Reshaping a minibinder for a resolvase/invertase-type recombinase

The binder covers an extended strand of the target, the loop that follows it, and a neighbouring patch of helix and loop. The target is a resolvase/invertase-type recombinase catalytic domain-containing protein from Pseudonocardiaceae. Structures and outcomes alike are computed rather than measured, with each effect drawn from a comparison of predicted interfaces.

Target sequence: MKIRDRVIPVGQTLRVHVLPSAIKNAGKPRVYGYVWGTAQDENQDLLTCWTFDHGWLLSKVFHDDQPGFGPGMTALLDTLRTTDVHAVVVPIRDRYAQAIARRIERSGTSCLVVPG

Starting binder, 90 residues: DPQVFKITVPDAKWVRIKVKEYSLVVDIRLEKLKDGTFKLEAIVYKESKKGKLKEIGKHESILTPDVQAAPFTAGKKDPYTVIIYNLNPN

Here is the predicted structure of the unmutated complex.
Amino acid sequence: MKIRDRVIPVGQTLRVHVLPSAIKNAGKPRVYGYVWGTAQDENQDLLTCWTFDHGWLLSKVFHDDQPGFGPGMTALLDTLRTTDVHAVVVPIRDRYAQAIARRIERSGTSCLVVPG
Amino acid sequence: DPQVFKITVPDAKWVRIKVKEYSLVVDIRLEKLKDGTFKLEAIVYKESKKGKLKEIGKHESILTPDVQAAPFTAGKKDPYTVIIYNLNPN
């Protein structure tokens, strides 16, 4: 028995948003999100609210510690080769946002920088 | 203002969120299926001033590898939207 195993949480981690309005657009295009850095949670919340307001389904968010480098970007680009989505959304709050958007667009999918 | 919660849900167990700002209670259950997808169930209640719960909405869906979000609306007169995101789908 290892002590570390006794403290590891078991289960799925959910992020739950509750908003005082009905869903306005049921025919929503699917989008992916990409967030990075120490503000990943806040940036995911921003993307979630923004896409909800526009009637889009933010179906998955990819994460990295460093902007544009790491398993998140690799997984995003791999997924985009086999899956059609309307766009990728990224947060504006970082100086790297435009460079990341250009890299994603080179893969063939539109990338929107979300104002925040 | 949107209310946001981050919770851990053990497999196939109900977990309860109290959304005090809207006087709502949301019960959530997530079950990992053999094919790697997830069955999501949610029940939304309106809480009265006396603490009684009235069911105002229910949702059931399957989360797939490409769709790990489940938005739904609860309530008719004063509707609320709940968006449930599975952050670690593996």

The binder's first and seventh strands flank the target strand from Gln12 to Pro20 and pair with its backbone. Each trial makes replacements in the parent sequence, meaning the best binder so far.

Does Y85S give this binder better affinity for the target than the parent sequence has?

Prediction: Yes, better affinity. In the seventh strand, binder Tyr85 lies against target Arg15, Leu58, Lys60 and Val61. Serine keeps only the backbone hydrogen bond to target Arg15, while binder Ile83 gains contact with target Thr48. Removing the ring may let the strand settle more comfortably. Y85S is carried forward.

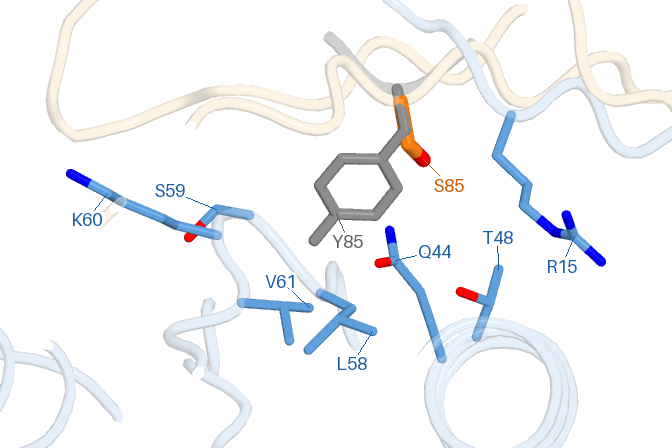
Y85S, with the old side chain gray, the new one orange, and target residues including Arg15, Leu58, Lys60 and Val61 blue. Each close-up shows one of several predicted models, with close polar atoms joined by dashes; a bond that most other predictions lack is treated as absent in the text.

Would the P71V/T73M variant be a stronger or a weaker candidate for binding?

Prediction: Weaker, it seems. In the binder's sixth strand, position 71 trades target Leu57 for Ile23. Binder Met73 also touches that isoleucine, but positions 73 and 81 both lose their hydrogen bonds to its backbone. The new nonpolar contacts may not repay these losses. The parent sequence stands.

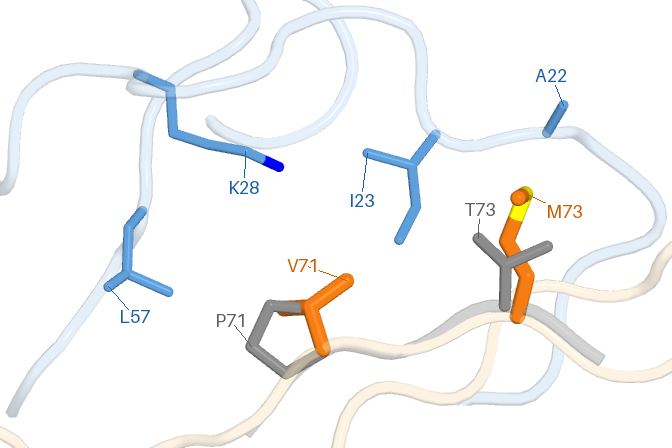
P71V/T73M beside target Ala22, Ile23, Lys28 and Leu57.

If you tried D11A/S85V, what outcome for binding would you anticipate?

Prediction: A decline. The binder's loop residue Asp11 has no lasting target contact, and alanine only grazes target Val10. Binder Val85 keeps the backbone bond to target Arg15. Its branched, nonpolar side chain may fit less well than serine, but the contacts offer no clear cause. Neither replacement is kept.

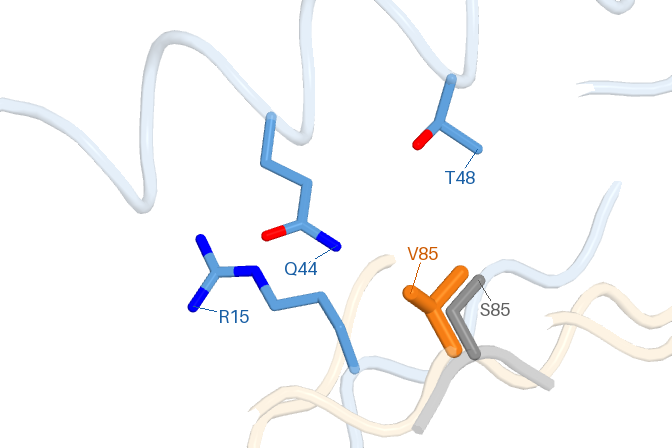
S85V near target Arg15, Gln44 and Thr48.

Would P71V/S85Y be considered an affinity-maturing change?

Prediction: No, it erodes affinity. Binder position 71 shifts from target Leu57 to Phe52. The restored tyrosine reaches target Ser59, Lys60 and Val61, while binder Ala69 loses its backbone bond to target Ser59. A ring at 85 may disturb this loop contact, although Val71 could also contribute. Both are dropped.

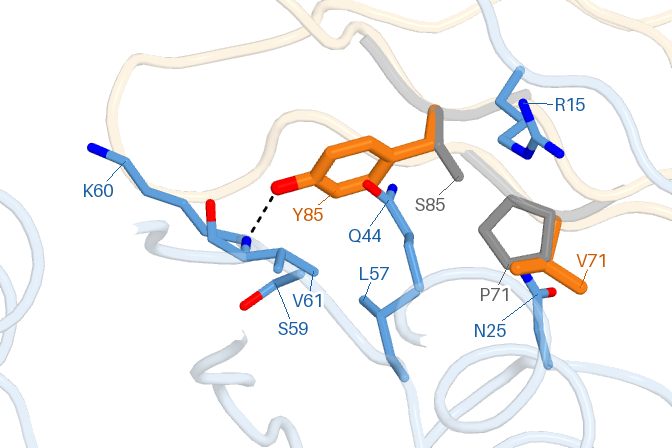
P71V/S85Y with target residues including Arg15, Leu57, Ser59, Lys60 and Val61.

Does P10V/F38A give better affinity than the parent sequence has?

Prediction: No, about equal affinity. Binder loop position 10 only brushes the target as either proline or valine. In the fourth strand, alanine removes the contact of binder Phe38 with target Gln12, which suggests that this contact is dispensable. The parent sequence is unchanged.

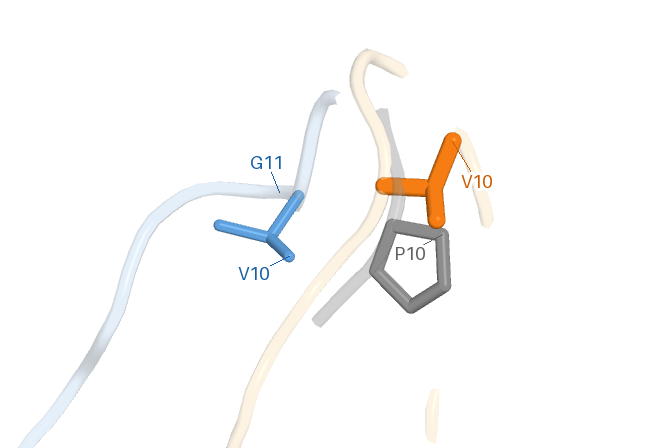
The binder's P10V next to target Val10 and Gly11.

Would the Q68L variant be a stronger or a weaker candidate?

Prediction: Neither; it seems equivalent. This binder loop residue keeps its backbone bond to target Ser59, and leucine adds contact with target Lys60. Its neighbour, binder Ala69, lets go of target Ser59, so gains and losses may cancel. Gln68 stays in the binder.

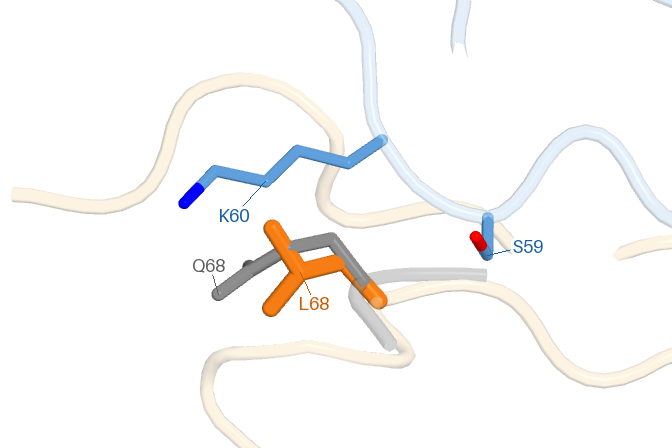
Q68L beside target Ser59 and Lys60.

What would you anticipate for binding if you tried Q68Y?

Prediction: A decline. Tyrosine adds contacts with target Lys60 and Val61 and a hydrogen bond to the latter's backbone. However, binder Thr81 and Ile83 both lose target Leu19, and Ile83 also loses target Thr48. Accommodating the ring may cost the seventh strand more useful packing. The replacement is set aside.

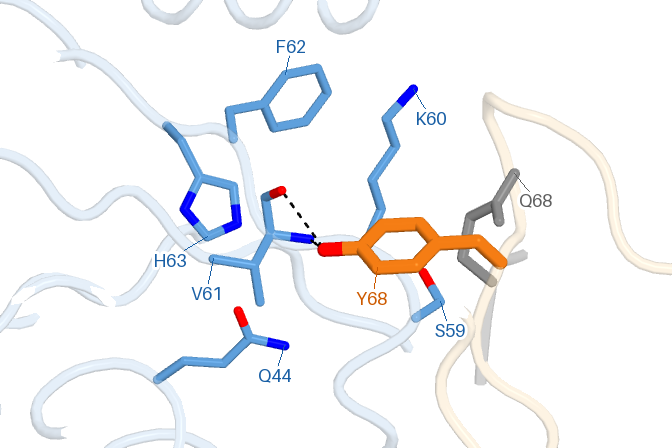
Q68Y among target residues including Ser59, Lys60 and Val61.

Would F5L/A69R count as affinity maturation?

Prediction: No, affinity is eroded. Binder Leu5 preserves the first strand's backbone bond to target Val16. Binder Arg69, in the sixth strand, loses alanine's hold on target Ser59 and finds no stable partner. The salt bridge from binder Lys6 to target Asp41 also disappears. Either loss could matter, and the pair is not kept.

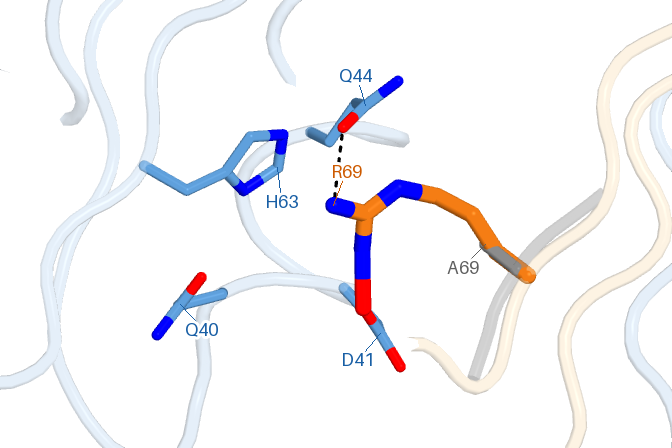
A69R, with the old binder laid onto the new pose, and target Gln40, Asp41, Gln44 and His63.

Does V67D/I83L improve on the affinity of the parent sequence?

Prediction: No, poorer affinity. Binder Ile83 rests against target Leu19, Thr48 and Phe52, whereas leucine retains only the backbone bond to target His17. Aspartate at binder loop position 67 gives up contact with target Arg30. Isoleucine's shape probably suits its largely hydrophobic patch, though the two effects are not separated. Both replacements are discarded.

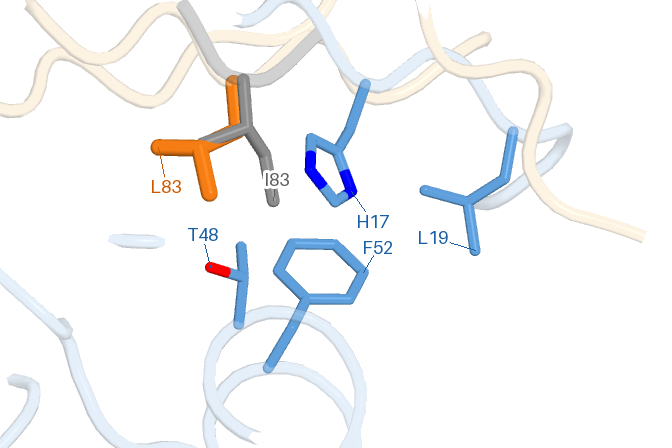
I83L with target His17, Leu19, Thr48 and Phe52.

Would P2L make a stronger or a weaker candidate for binding?

Prediction: Neither, by the look of it. Near the binder's amino terminus, leucine keeps proline's contacts with target Leu19 and Cys49 and adds target His17. That gain may be offset as binder Thr81 and Ile83 lose some packing. The parent sequence remains as it is.

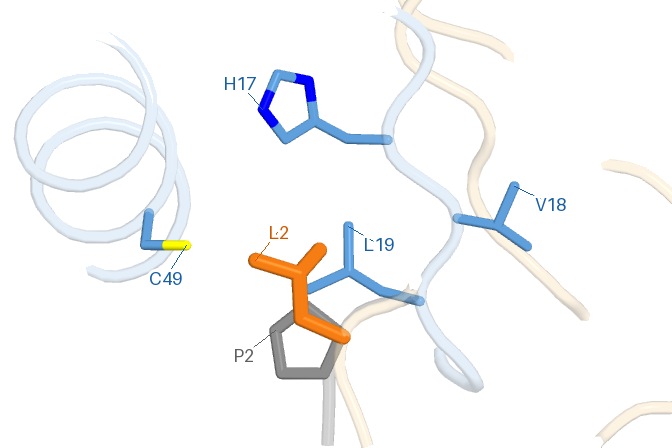
P2L near target His17, Val18, Leu19 and Cys49.

If you tried P2S/Q3K, how would you expect binding to respond?

Prediction: Essentially no change. Binder Ser2 still touches target Leu19 but not Cys49, and binder Lys3 makes the same backbone bond to target Val18 as glutamine. This end of the binder appears to tolerate varied side chains. Neither replacement is adopted.

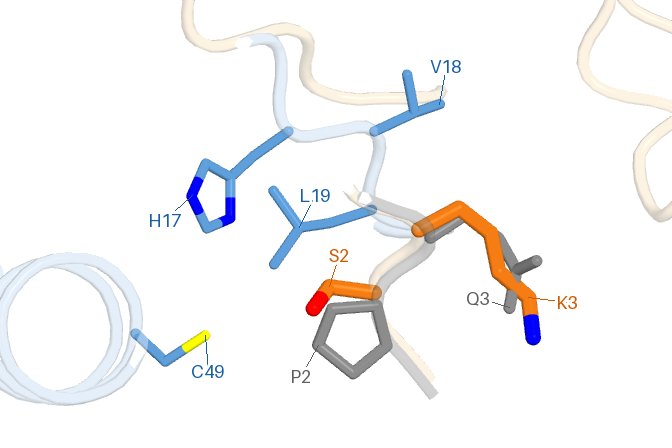
P2S/Q3K alongside target His17, Val18, Leu19 and Cys49.

Would T81I be considered an affinity-maturing change?

Prediction: No, it erodes affinity. In the seventh strand, the hydroxyl of binder Thr81 bonds to the backbone of target Ser21 and Ile23. Isoleucine cannot do so, and binder Thr73 and Pro79 also lose contact with target Ala22. Extra bulk without hydrogen bonding probably sits poorly against this target loop. Isoleucine is not kept.

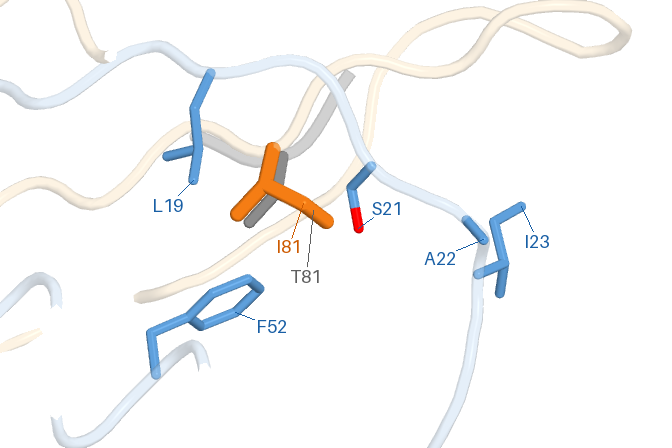
T81I with target Leu19, Ser21, Ala22, Ile23 and Phe52.

Does Y80H give the binder better affinity than the parent sequence has?

Prediction: Yes, better affinity. Binder Tyr80, in the seventh strand, touches only target Pro20, while histidine meets target Val18, Leu19 and Pro20. The smaller ring may lie more closely along the target strand. Y80H joins Y85S in the parent sequence.

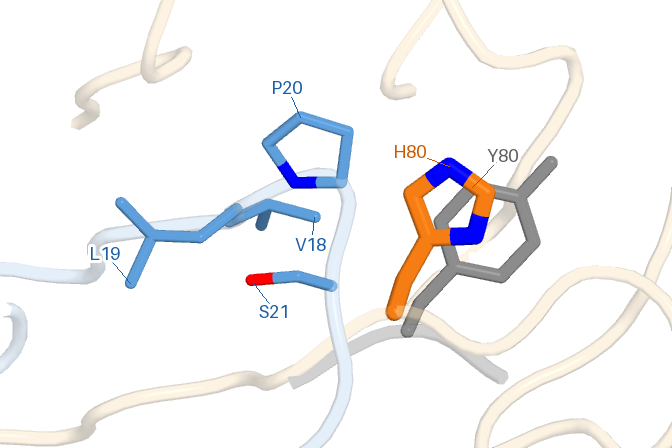
Y80H beside target Val18, Leu19, Pro20 and Ser21.

Would the L87E variant be a stronger or a weaker candidate?

Prediction: Neither; it seems equivalent. In the loop after the binder's seventh strand, glutamate forms a salt bridge with target Arg15 and a hydrogen bond with target Gln44. It also approaches the negatively charged target Asp41, and that repulsion may cancel the benefit. The binder keeps Leu87.

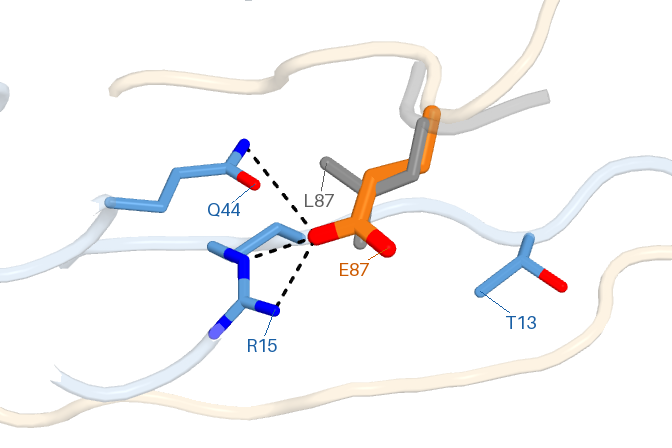
L87E near target Thr13, Arg15 and Gln44.

What outcome for binding would you anticipate from K6F/V9N?

Prediction: A large decline. Both sit in the binder's first strand. Phenylalanine touches target Arg15 and Asp41 but cannot reproduce lysine's salt bridge to the aspartate. Asparagine keeps the backbone bond to target Gln12 but loses valine's packing against target Leu14. Removing a charge pair and a hydrophobic contact together plausibly explains the drop, in unknown shares. Neither is carried forward.

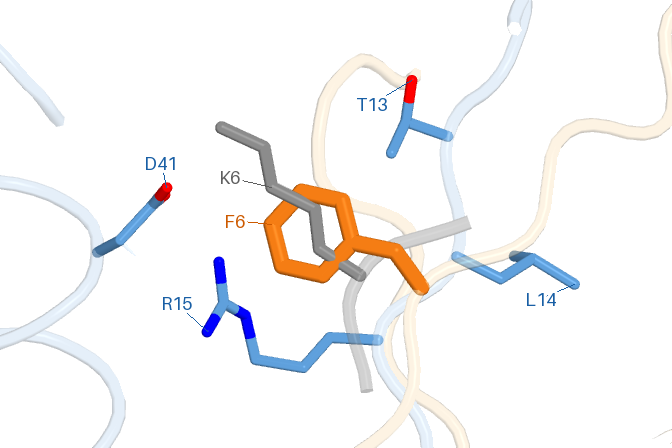
K6F with target Thr13, Leu14, Arg15 and Asp41.

Would P2V/Q3A count as an affinity-maturing change?

Prediction: Yes, it matures affinity. Binder Val2 adds target His17 to proline's partners, and binder Ala3 keeps the backbone bond to target Val18. Elsewhere, binder Lys6 gains packing against target Asp41, and binder Leu87 against target Gln44. Leucine at position 2 reaches the same histidine without benefit, so that contact alone does not explain the gain. Both replacements enter the parent sequence.

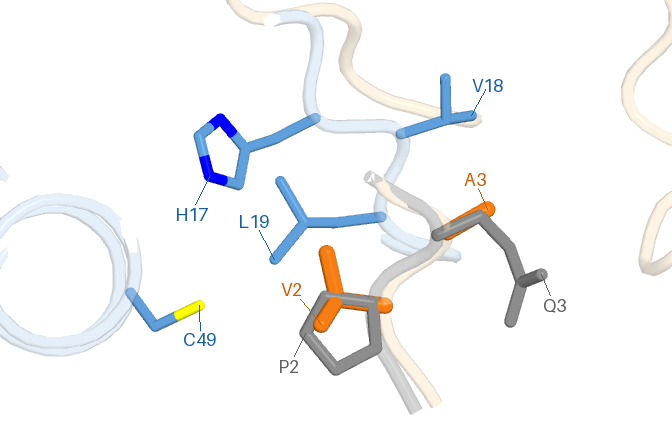
P2V/Q3A next to target His17, Val18, Leu19 and Cys49.

Does P71Q/T81A give better affinity than the parent sequence has?

Prediction: Yes, better affinity. Binder Gln71 spans target Leu57 and Phe52, where proline reaches only the leucine. Binder Ala81 nestles against target Leu19 and Phe52, giving up the hydrogen bonds to target Ser21 and Ile23. Isoleucine loses those bonds too, so alanine's small size may make the loss affordable, or the glutamine may compensate. Both are carried forward.

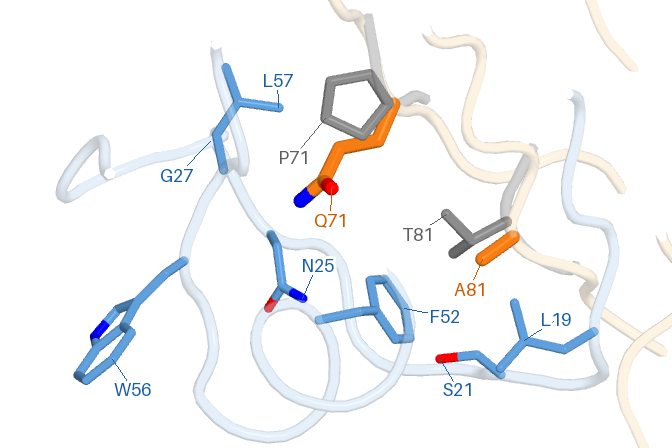
P71Q/T81A among target residues including Leu19, Ser21, Phe52 and Leu57.

Would the P79T variant be a stronger or a weaker candidate for binding?

Prediction: Much weaker, it seems. Just before the seventh strand, binder Pro79 leans on target Ser21 and Ala22. Threonine keeps only the backbone bond to that serine. Binder Gln71 also loses target Leu57, and binder His80 loses target Leu19. Proline's rigid ring may hold this region in shape. Threonine is not adopted.

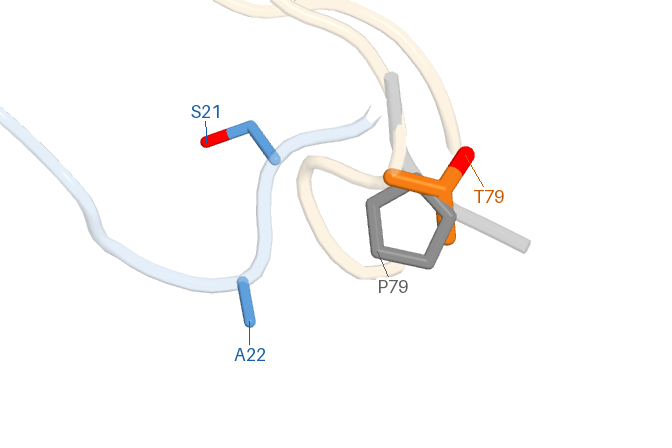
The binder's P79T beside target Ser21 and Ala22.

The best design overall carries P2V/Q3A/P71Q/Y80H/T81A/Y85S. It is predicted to bind far better than the starting binder, and its interface is modelled with confidence.

Final sequence: DVAVFKITVPDAKWVRIKVKEYSLVVDIRLEKLKDGTFKLEAIVYKESKKGKLKEIGKHESILTPDVQAAQFTAGKKDPHAVIISNLNPN

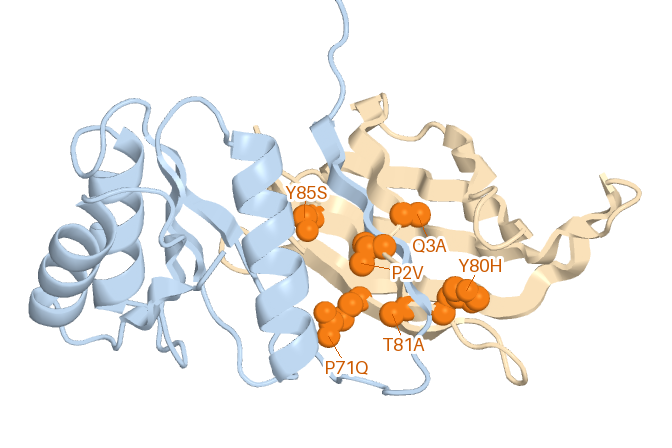
The whole final complex, with the target pale blue, the binder pale orange and the side chains that differ from the start as orange spheres.

What does this target want from a binder? The predictions favor backbone pairing along both edges of its strand, through binder positions 3, 5, 7 and 9 on one side and 81, 83, 85 and 87 on the other. They favor a rigid proline at 79, histidine over tyrosine at 80, and a small serine at 85. Paired replacements suggest, less directly, a positive charge at 6 facing target Asp41, a hydrophobic side chain at 9 against target Leu14, a small residue at 69, and isoleucine at 83 against target Thr48 and Phe52. Binder Val2 with Ala3, and Gln71 with Ala81, are supported only as pairs.

The predictions disfavor tyrosine at binder position 68 or 85, isoleucine at 81, and especially threonine at 79 or the K6F/V9N pair. Positions 10, 38 and 87 appear tolerant of the replacements tried. Overall, they favor compact side chains that preserve the fit of the paired strands over bulky ones that merely reach more of the target.